# Side-chain swaps in a nanobody against lipoate–protein ligase

The target is lipoate–protein ligase from Thermoprotei.

Target sequence: MLRKFVFKAKKGLIRVKVDANGTIHEIQITGDFFIYPEEALPLLEKKLIGTPYEKEEVKRAISSFVRENNVQMPFVTEEDFVRAIMGES

Starting nanobody, numbered sequentially: QWQLVESGGGLVQAGGSLRLSCTASGFTGSIRIMGWYRQTAGNEREWVAFITSGGNLAYADSVKGRFTISRDNAKNTVYLQMNSLKPEDTAVYYCAAKRLASESRGGHKYYWGQGTPVTVSS

Backbone model:
């Protein structure tokens, strides 16, 4: 099932298009934020494919990805991405 | 042809000040985010300060209270006022920009300047 969300973070905006049926089949993350290194965002999108579409599973995947790849995000947090992906306001 | 041109780097004694500027030109569309990274000789690139076109600010903890970022949207220029400089601020400072084309999946394209060296002597 395809879902589209816009999450307004404190200092940024995260847009998500996610297709999930129990697990994430496809995901695209865009918006007004900066993520370094530059390749981190497409690699995160790939990591999320196959992840159960559950908040704790998505949170775990993002947390391990950020730590393992030394990801820097000046405007948004890991929690902001979790909330955006899960469609929380 | 797009360009990001930094200026304002140089040699300064500890406790001194410098003002960096970065002007963006040749871009087709709005530049959403501009700011600064710095890199020491050891290839340790770290973000310094960023500002959005809407005025949201982010500072690295190591520079909070000493550095101030500002932006002139009409000129596509970002400024970094660096006060109370320390020898550990010695680095090459790179301007960075993010332009969002918004409708395609390629909207995360980042652009980098060539860098301006800053040396803070003790």
């Amino acid at each position: 099932m395809l879902r589209k969300f816009v999450f307004k973070a404190k200092k940024g905006l995260i847009r998500v298009k996610v297709d999930a049926n129990g697990t994430i089949h496809e995901i695209q993350i865009t918006g007004d934020f900066f993520i370094y290194p530059e390749e981190a965002l497409p690699l995160l999108e790939k990591k999320l494919i196959g992840t159960p579409y559950e908040k704790e599973e998505v949170k775990r995947a993002i947390s391990s990805f950020v730590r393992e790849n030394n990801v820097q995000m000046p405007f948004v947090t890991e929690e902001d991405f979790v909330r955006a992906i899960m469609g929380e306001s | 042809q797009w360009q990001l041109v930094e200026s304002g780097g140089g040699l300064v004694q500890a406790g001194g000040s410098l003002r960096l500027s970065c002007t963006a030109s040749g871009f087709t569309g709005s530049i959403r985010i501009m700011g600064w990274y710095r890199q020491t000789a050891g290839n340790e690139r770290e973000w310094v300060a960023f500002i959005t076109s809407g005025g949201n600010l982010a500072y690295a903890d190591s520079v909070k209270g000493r550095f101030t970022i500002s932006r002139d949207n009409a000129k596509n220029t970002v400024y970094l006022q660096m006060n109370s400089l320390k020898p550990e601020d010695t680095a090459v400072y790179y301007c960075a920009a993010k332009r969002l084309a918004s409708e395609s999946r390629g909207g995360h394209k980042y652009y980098w300047g060539q860098g301006t060296p800053v040396t803070v002597s003790s």

Every structure and outcome here comes from computation, not from measurement.

## Design 1: p.Tyr110Ile

The CDR3 swap p.Tyr110Ile improves predicted binding over the starting nanobody. Tyrosine lies against target Phe34, Ile35 and Glu38 and hydrogen-bonds to the Ile35 backbone. Isoleucine trades Ile35 for target Tyr36, keeping the other contacts and a main-chain hydrogen bond to Glu38. A compact hydrophobic side chain may fit this largely nonpolar patch better. This design becomes the parent for further swaps.

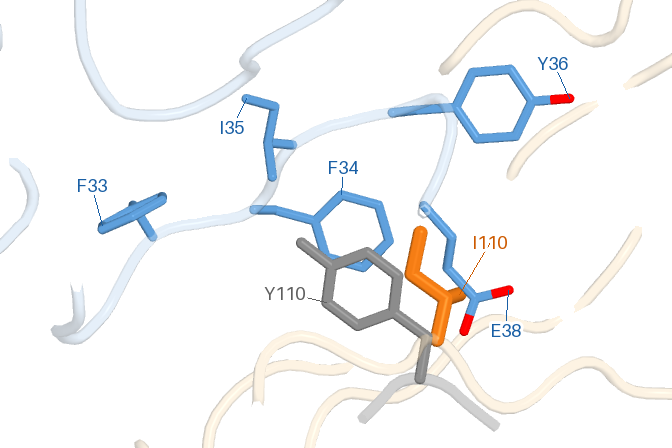
Swap p.Tyr110Ile beside target Phe34, Ile35, Tyr36 and Glu38, with the old side chain gray, the new one orange and target residues blue. Each close-up shows one of several predicted models, with close polar atoms joined by dashes; the text goes by what most predictions agree on, which may be fewer bonds.

## Design 2: p.Arg105Lys and p.Lys109Phe

Pairing p.Arg105Lys with p.Lys109Phe in CDR3 reduces predicted binding. Arg105 only grazes target Ile27, Gln28 and Glu45, and lysine reaches just Gln28. Lys109 brushes target Glu38, while phenylalanine finds no lasting partner. Weaker attraction to these glutamates could contribute, but the swaps' effects cannot be separated. Neither is kept.

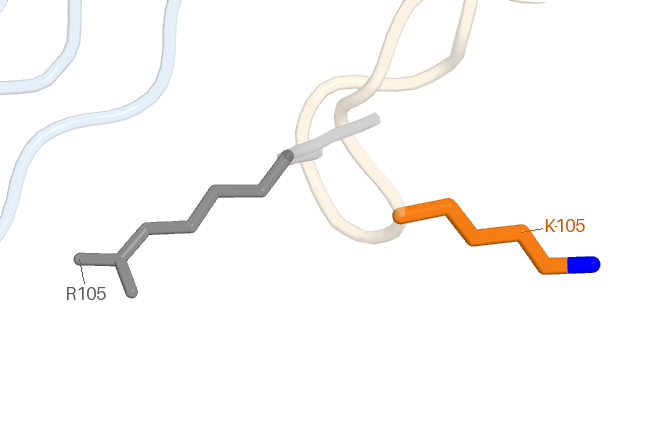
Swap p.Arg105Lys, with the old binder overlaid on the new pose and no target residue near enough to draw.

## Design 3: p.Asn56Asp and p.Ile110Tyr

With p.Asn56Asp in CDR2 and p.Ile110Tyr in CDR3, predicted binding is reduced. Binder position 56 loses its contact with target Lys11. Tyr110 recovers its bond to target Ile35 but lacks the one to Glu38. The result agrees with the earlier preference for isoleucine, though aspartate may share the blame. The parent stays.

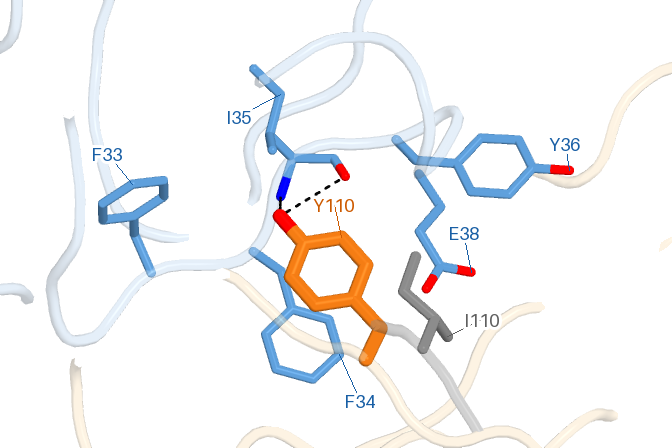
Swap p.Ile110Tyr beside target Phe34, Ile35, Tyr36 and Glu38.

## Design 4: p.Ala101Glu

In CDR3, p.Ala101Glu leaves predicted binding essentially unchanged. Alanine rests against target Gly31, whereas glutamate makes no stable contact, suggesting that this small contact is dispensable. The parent keeps alanine.

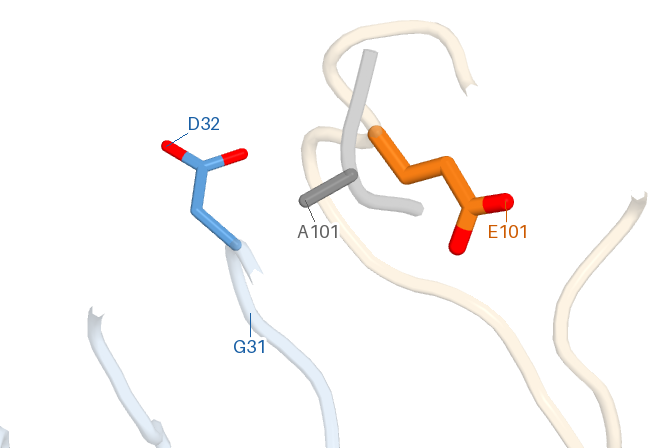
Swap p.Ala101Glu near target Gly31 and Asp32.

## Design 5: p.Ile33Pro and p.Phe50Leu

Together, p.Ile33Pro in CDR1 and p.Phe50Leu in CDR2 greatly improve predicted binding. Ile33 touches target Phe33, Phe34 and Phe75, while proline retains only Phe34. Leu50 keeps phenylalanine's contacts with target Phe34 and Phe75.

Target Asp32 also changes partners, losing its salt bridge to binder Arg32 but gaining contact with binder Thr52 and a hydrogen bond from the binder's Ser53 backbone. The smaller side chains may let CDR2 settle closer, although neither swap can be credited alone. Both enter the parent.

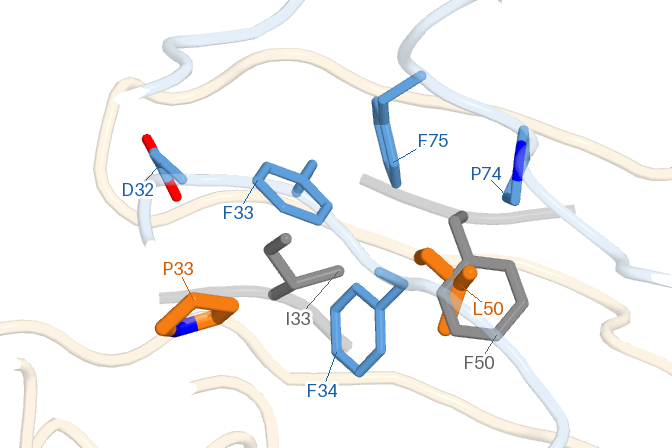
Swaps p.Ile33Pro and p.Phe50Leu with target Asp32, Phe33, Phe34, Pro74 and Phe75.

## Design 6: p.Leu57Glu

Introducing p.Leu57Glu into CDR2 reduces predicted binding. The Leu57 backbone hydrogen-bonds to target Lys11, but glutamate loses that bond and merely skims target Phe75. A side-chain swap can apparently disturb a main-chain interaction, even when the new charge looks complementary. Leucine stays.

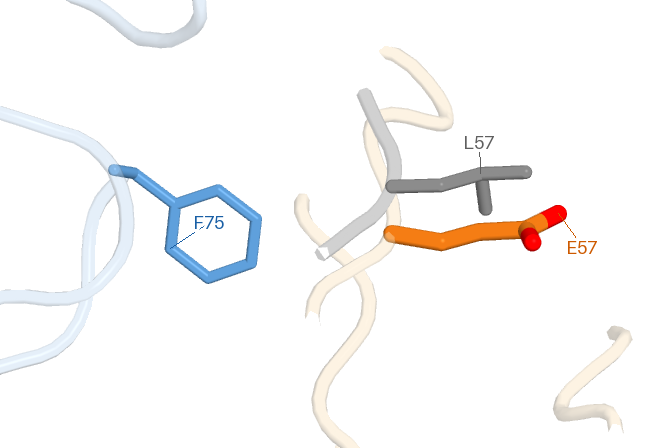
Swap p.Leu57Glu near target Phe75.

## Design 7: p.Gly35Ala

After p.Gly35Ala in CDR1, predicted binding is sharply reduced. Glycine scarcely reaches target Phe34, and alanine's methyl group now presses against it. Meanwhile, binder Thr52 and Ser53 lose their hold on target Asp32. The methyl may act as a wedge where the target's ring needs room. The parent retains glycine.

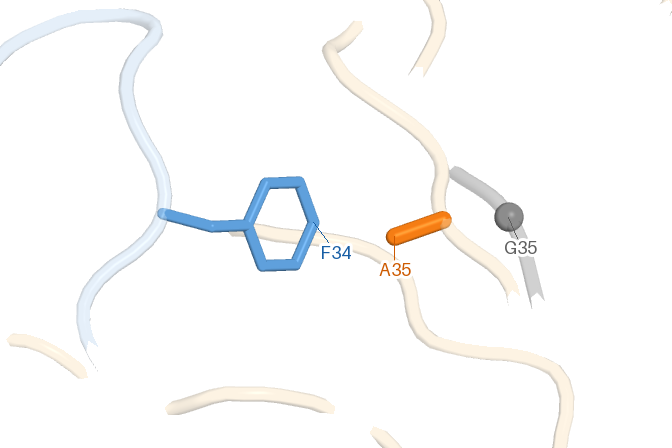
Swap p.Gly35Ala beside target Phe34.

## Design 8: p.Thr52Asn

With p.Thr52Asn in CDR2, predicted binding is improved. Like threonine, asparagine sits against target Asp32 and Phe75, but it adds hydrogen bonds to the Asp32 side chain and to the backbones of target Lys11 and Asp32. Its amide reaches farther than threonine's hydroxyl and can both donate and accept bonds, which probably suits this polar site. This is the new parent.

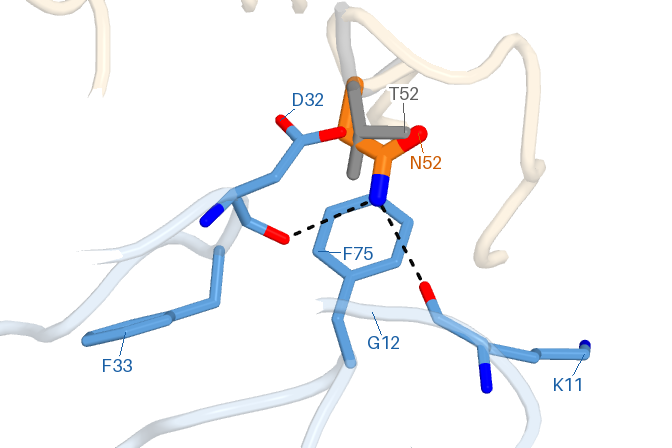
Swap p.Thr52Asn among target Lys11, Gly12, Asp32, Phe33 and Phe75.

## Design 9: p.Ala101Arg

The CDR3 swap p.Ala101Arg makes no appreciable difference to predicted binding. In this parent, alanine only brushes target Arg15 and Thr30, and arginine has no consistent partner. Since either charge is tolerated without benefit, the position appears peripheral. The swap is not carried forward.

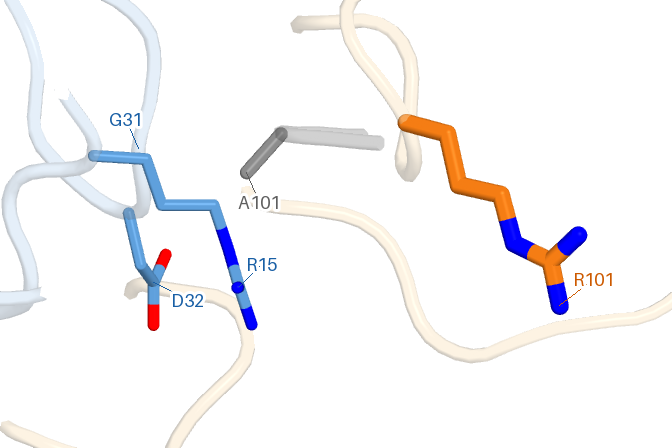
Swap p.Ala101Arg near target Arg15, Gly31 and Asp32.

## Design 10: p.Asn56Asp and p.Ala58Asp

Combining p.Asn56Asp and p.Ala58Asp in CDR2 reduces predicted binding. Asp58 keeps alanine's contact with target Phe75, adding a hydrogen bond to its backbone and a salt bridge to target Lys11. However, Asp56 lacks asparagine's donor group and loses the bond to the Lys11 backbone, while binder Asn52 and Ser53 lose bonds to target Asp32. These losses may outweigh the gains, though neither swap is tested alone. Both are dropped.

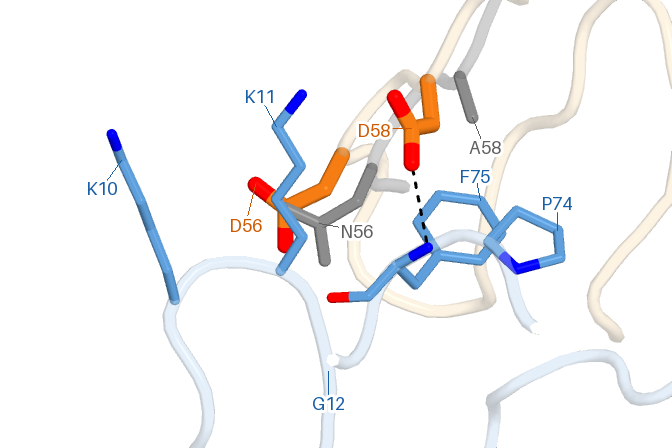
Swaps p.Asn56Asp and p.Ala58Asp with target Lys10, Lys11, Gly12, Pro74 and Phe75.

## Design 11: p.Leu50Ile

The CDR2 swap p.Leu50Ile reduces predicted binding. Both isomers meet target Phe34, Pro74 and Phe75, so their direct contacts do not explain the difference. Binder Asn56 does lose its bond to the target's Lys11 backbone, perhaps because branching nearer the main chain nudges CDR2. Leucine remains.

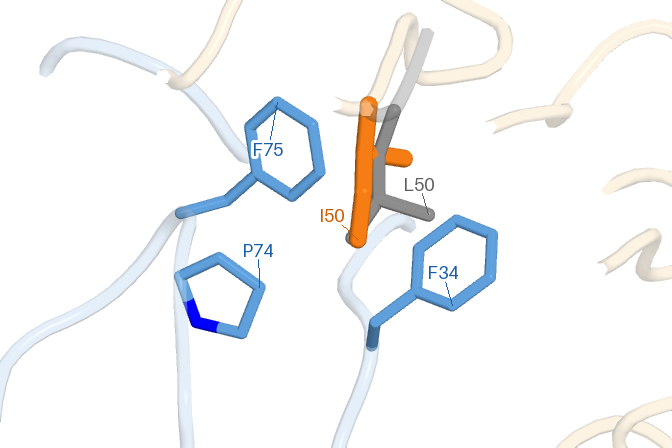
Swap p.Leu50Ile beside target Phe34, Pro74 and Phe75.

## Design 12: p.Leu50Gly

Removing the same side chain with p.Leu50Gly leaves predicted binding about unchanged. Of leucine's contacts, glycine retains only a faint touch on target Phe75. Binder Trp47 now reaches target Phe34 and Phe75, and binder Ala96 reaches Phe34, so neighbors may compensate. Bulk at this position seems unnecessary, but the parent keeps leucine.

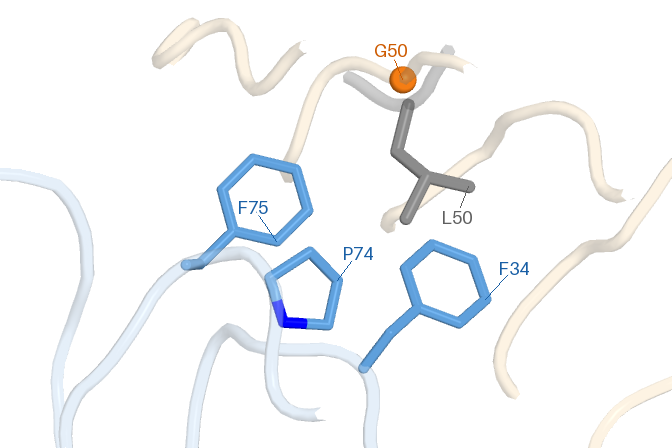
Swap p.Leu50Gly with target Phe34, Pro74 and Phe75.

## Design 13: p.Ala58Phe

In CDR2, p.Ala58Phe greatly reduces predicted binding. Alanine contacts target Phe75, and the new ring extends to target Lys11 and Pro74 too. Binder Asn56, however, loses its Lys11 hydrogen bond and its Phe75 contact. The ring probably crowds a useful neighbor, and it is not kept.

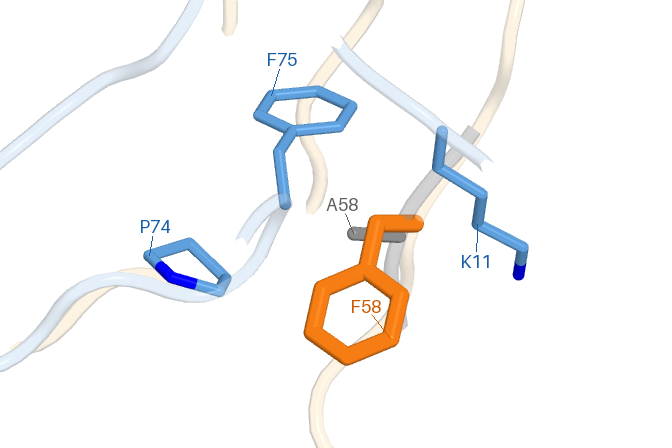
Swap p.Ala58Phe beside target Lys11, Pro74 and Phe75.

## Design 14: p.Ala58Phe and p.Lys109Thr

When p.Ala58Phe is joined by p.Lys109Thr in CDR3, predicted binding is again greatly reduced. In the parent, Ala58 meets target Phe75 and Lys109 grazes target Glu38. The new complex is too uncertain for its contacts to be interpreted. Phenylalanine alone causes a large loss, and threonine does not rescue it. The parent stands.

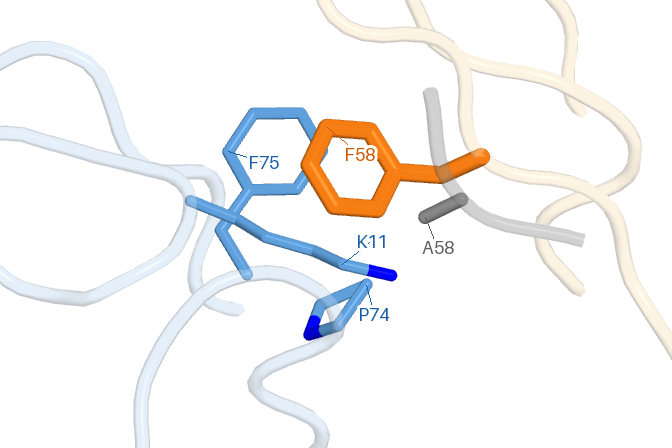
Swap p.Ala58Phe in the paired design, with target Lys11, Pro74 and Phe75.

## Design 15: p.Lys98Met

With p.Lys98Met in CDR3, predicted binding is reduced. Lysine lies along target Phe33 and Phe34 and hydrogen-bonds to the target's Gly31 backbone. Methionine keeps only Phe34. Binder Arg45 and Trp47 also lose main-chain bonds to target Gln72, although binder Lys109 gains a salt bridge to target Glu38. The site seems to favor a long aliphatic chain ending in a donor, and lysine stays.

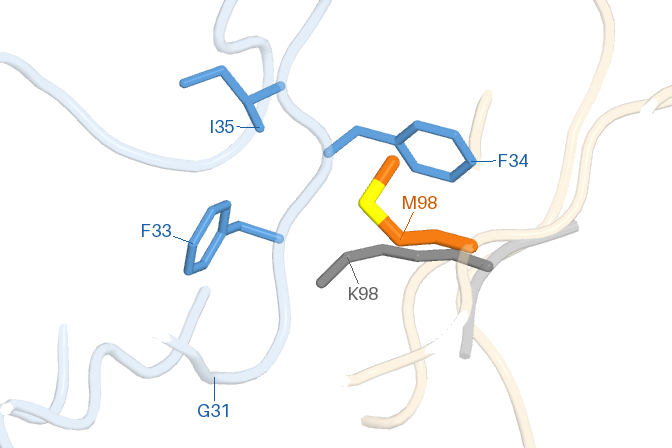
Swap p.Lys98Met among target Gly31, Phe33, Phe34 and Ile35.

## Design 16: p.Pro33Ile and p.Leu50Phe

Restoring the original CDR1 and CDR2 residues through p.Pro33Ile and p.Leu50Phe sharply reduces predicted binding. Ile33 regains target Phe33 and Phe75, while Phe50 touches the same residues as leucine. Target Asp32 recovers its salt bridge to binder Arg32 but loses packing and a backbone hydrogen bond with binder Asn52. This supports the idea that the smaller pair helps seat CDR2, and the parent keeps that pair.

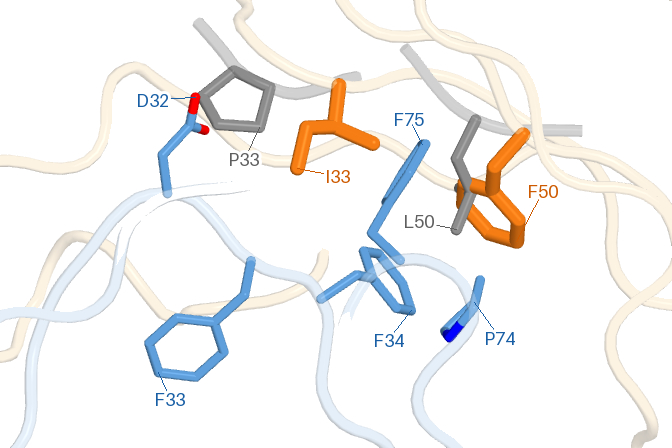
Swaps p.Pro33Ile and p.Leu50Phe with target Asp32, Phe33, Phe34, Pro74 and Phe75.

## The result: p.Ile33Pro, p.Phe50Leu, p.Thr52Asn and p.Tyr110Ile

Design 8 is the best overall, with a confidently modelled interface and predicted binding greatly improved over the start.

Final sequence: QWQLVESGGGLVQAGGSLRLSCTASGFTGSIRPMGWYRQTAGNEREWVALINSGGNLAYADSVKGRFTISRDNAKNTVYLQMNSLKPEDTAVYYCAAKRLASESRGGHKIYWGQGTPVTVSS

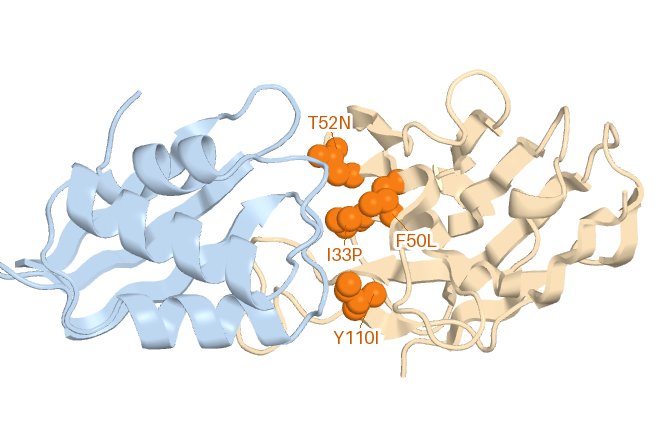
The final complex, with the target pale blue, the binder pale orange and side chains that differ from the start as orange spheres.

The predictions favor a binder that covers target Phe34, Tyr36, Pro74 and Phe75 without crowding them. Binder Pro33, Leu50 and Ile110 supply compact hydrophobic surfaces beside the framework aromatics Tyr37, Trp47 and Trp112. Position 50 also tolerates glycine, but fares worse with isoleucine.

Around that patch, the predictions favor well-placed hydrogen bonds: amides at binder positions 52 and 56 for target Asp32 and Lys11, lysine at 98 for target Gly31, and main-chain bonds to target Lys11, Asp32, Glu38 and Gln72.

They argue against enlarging binder Gly35, placing a ring at 58, restoring Ile33 with Phe50, or adding the acidic residues tried at 56–58. Charge at 101 brings no predicted gain. Above all, they favor keeping CDR2's hydrogen bonds to target Lys11 and Asp32 over adding contacts that displace them.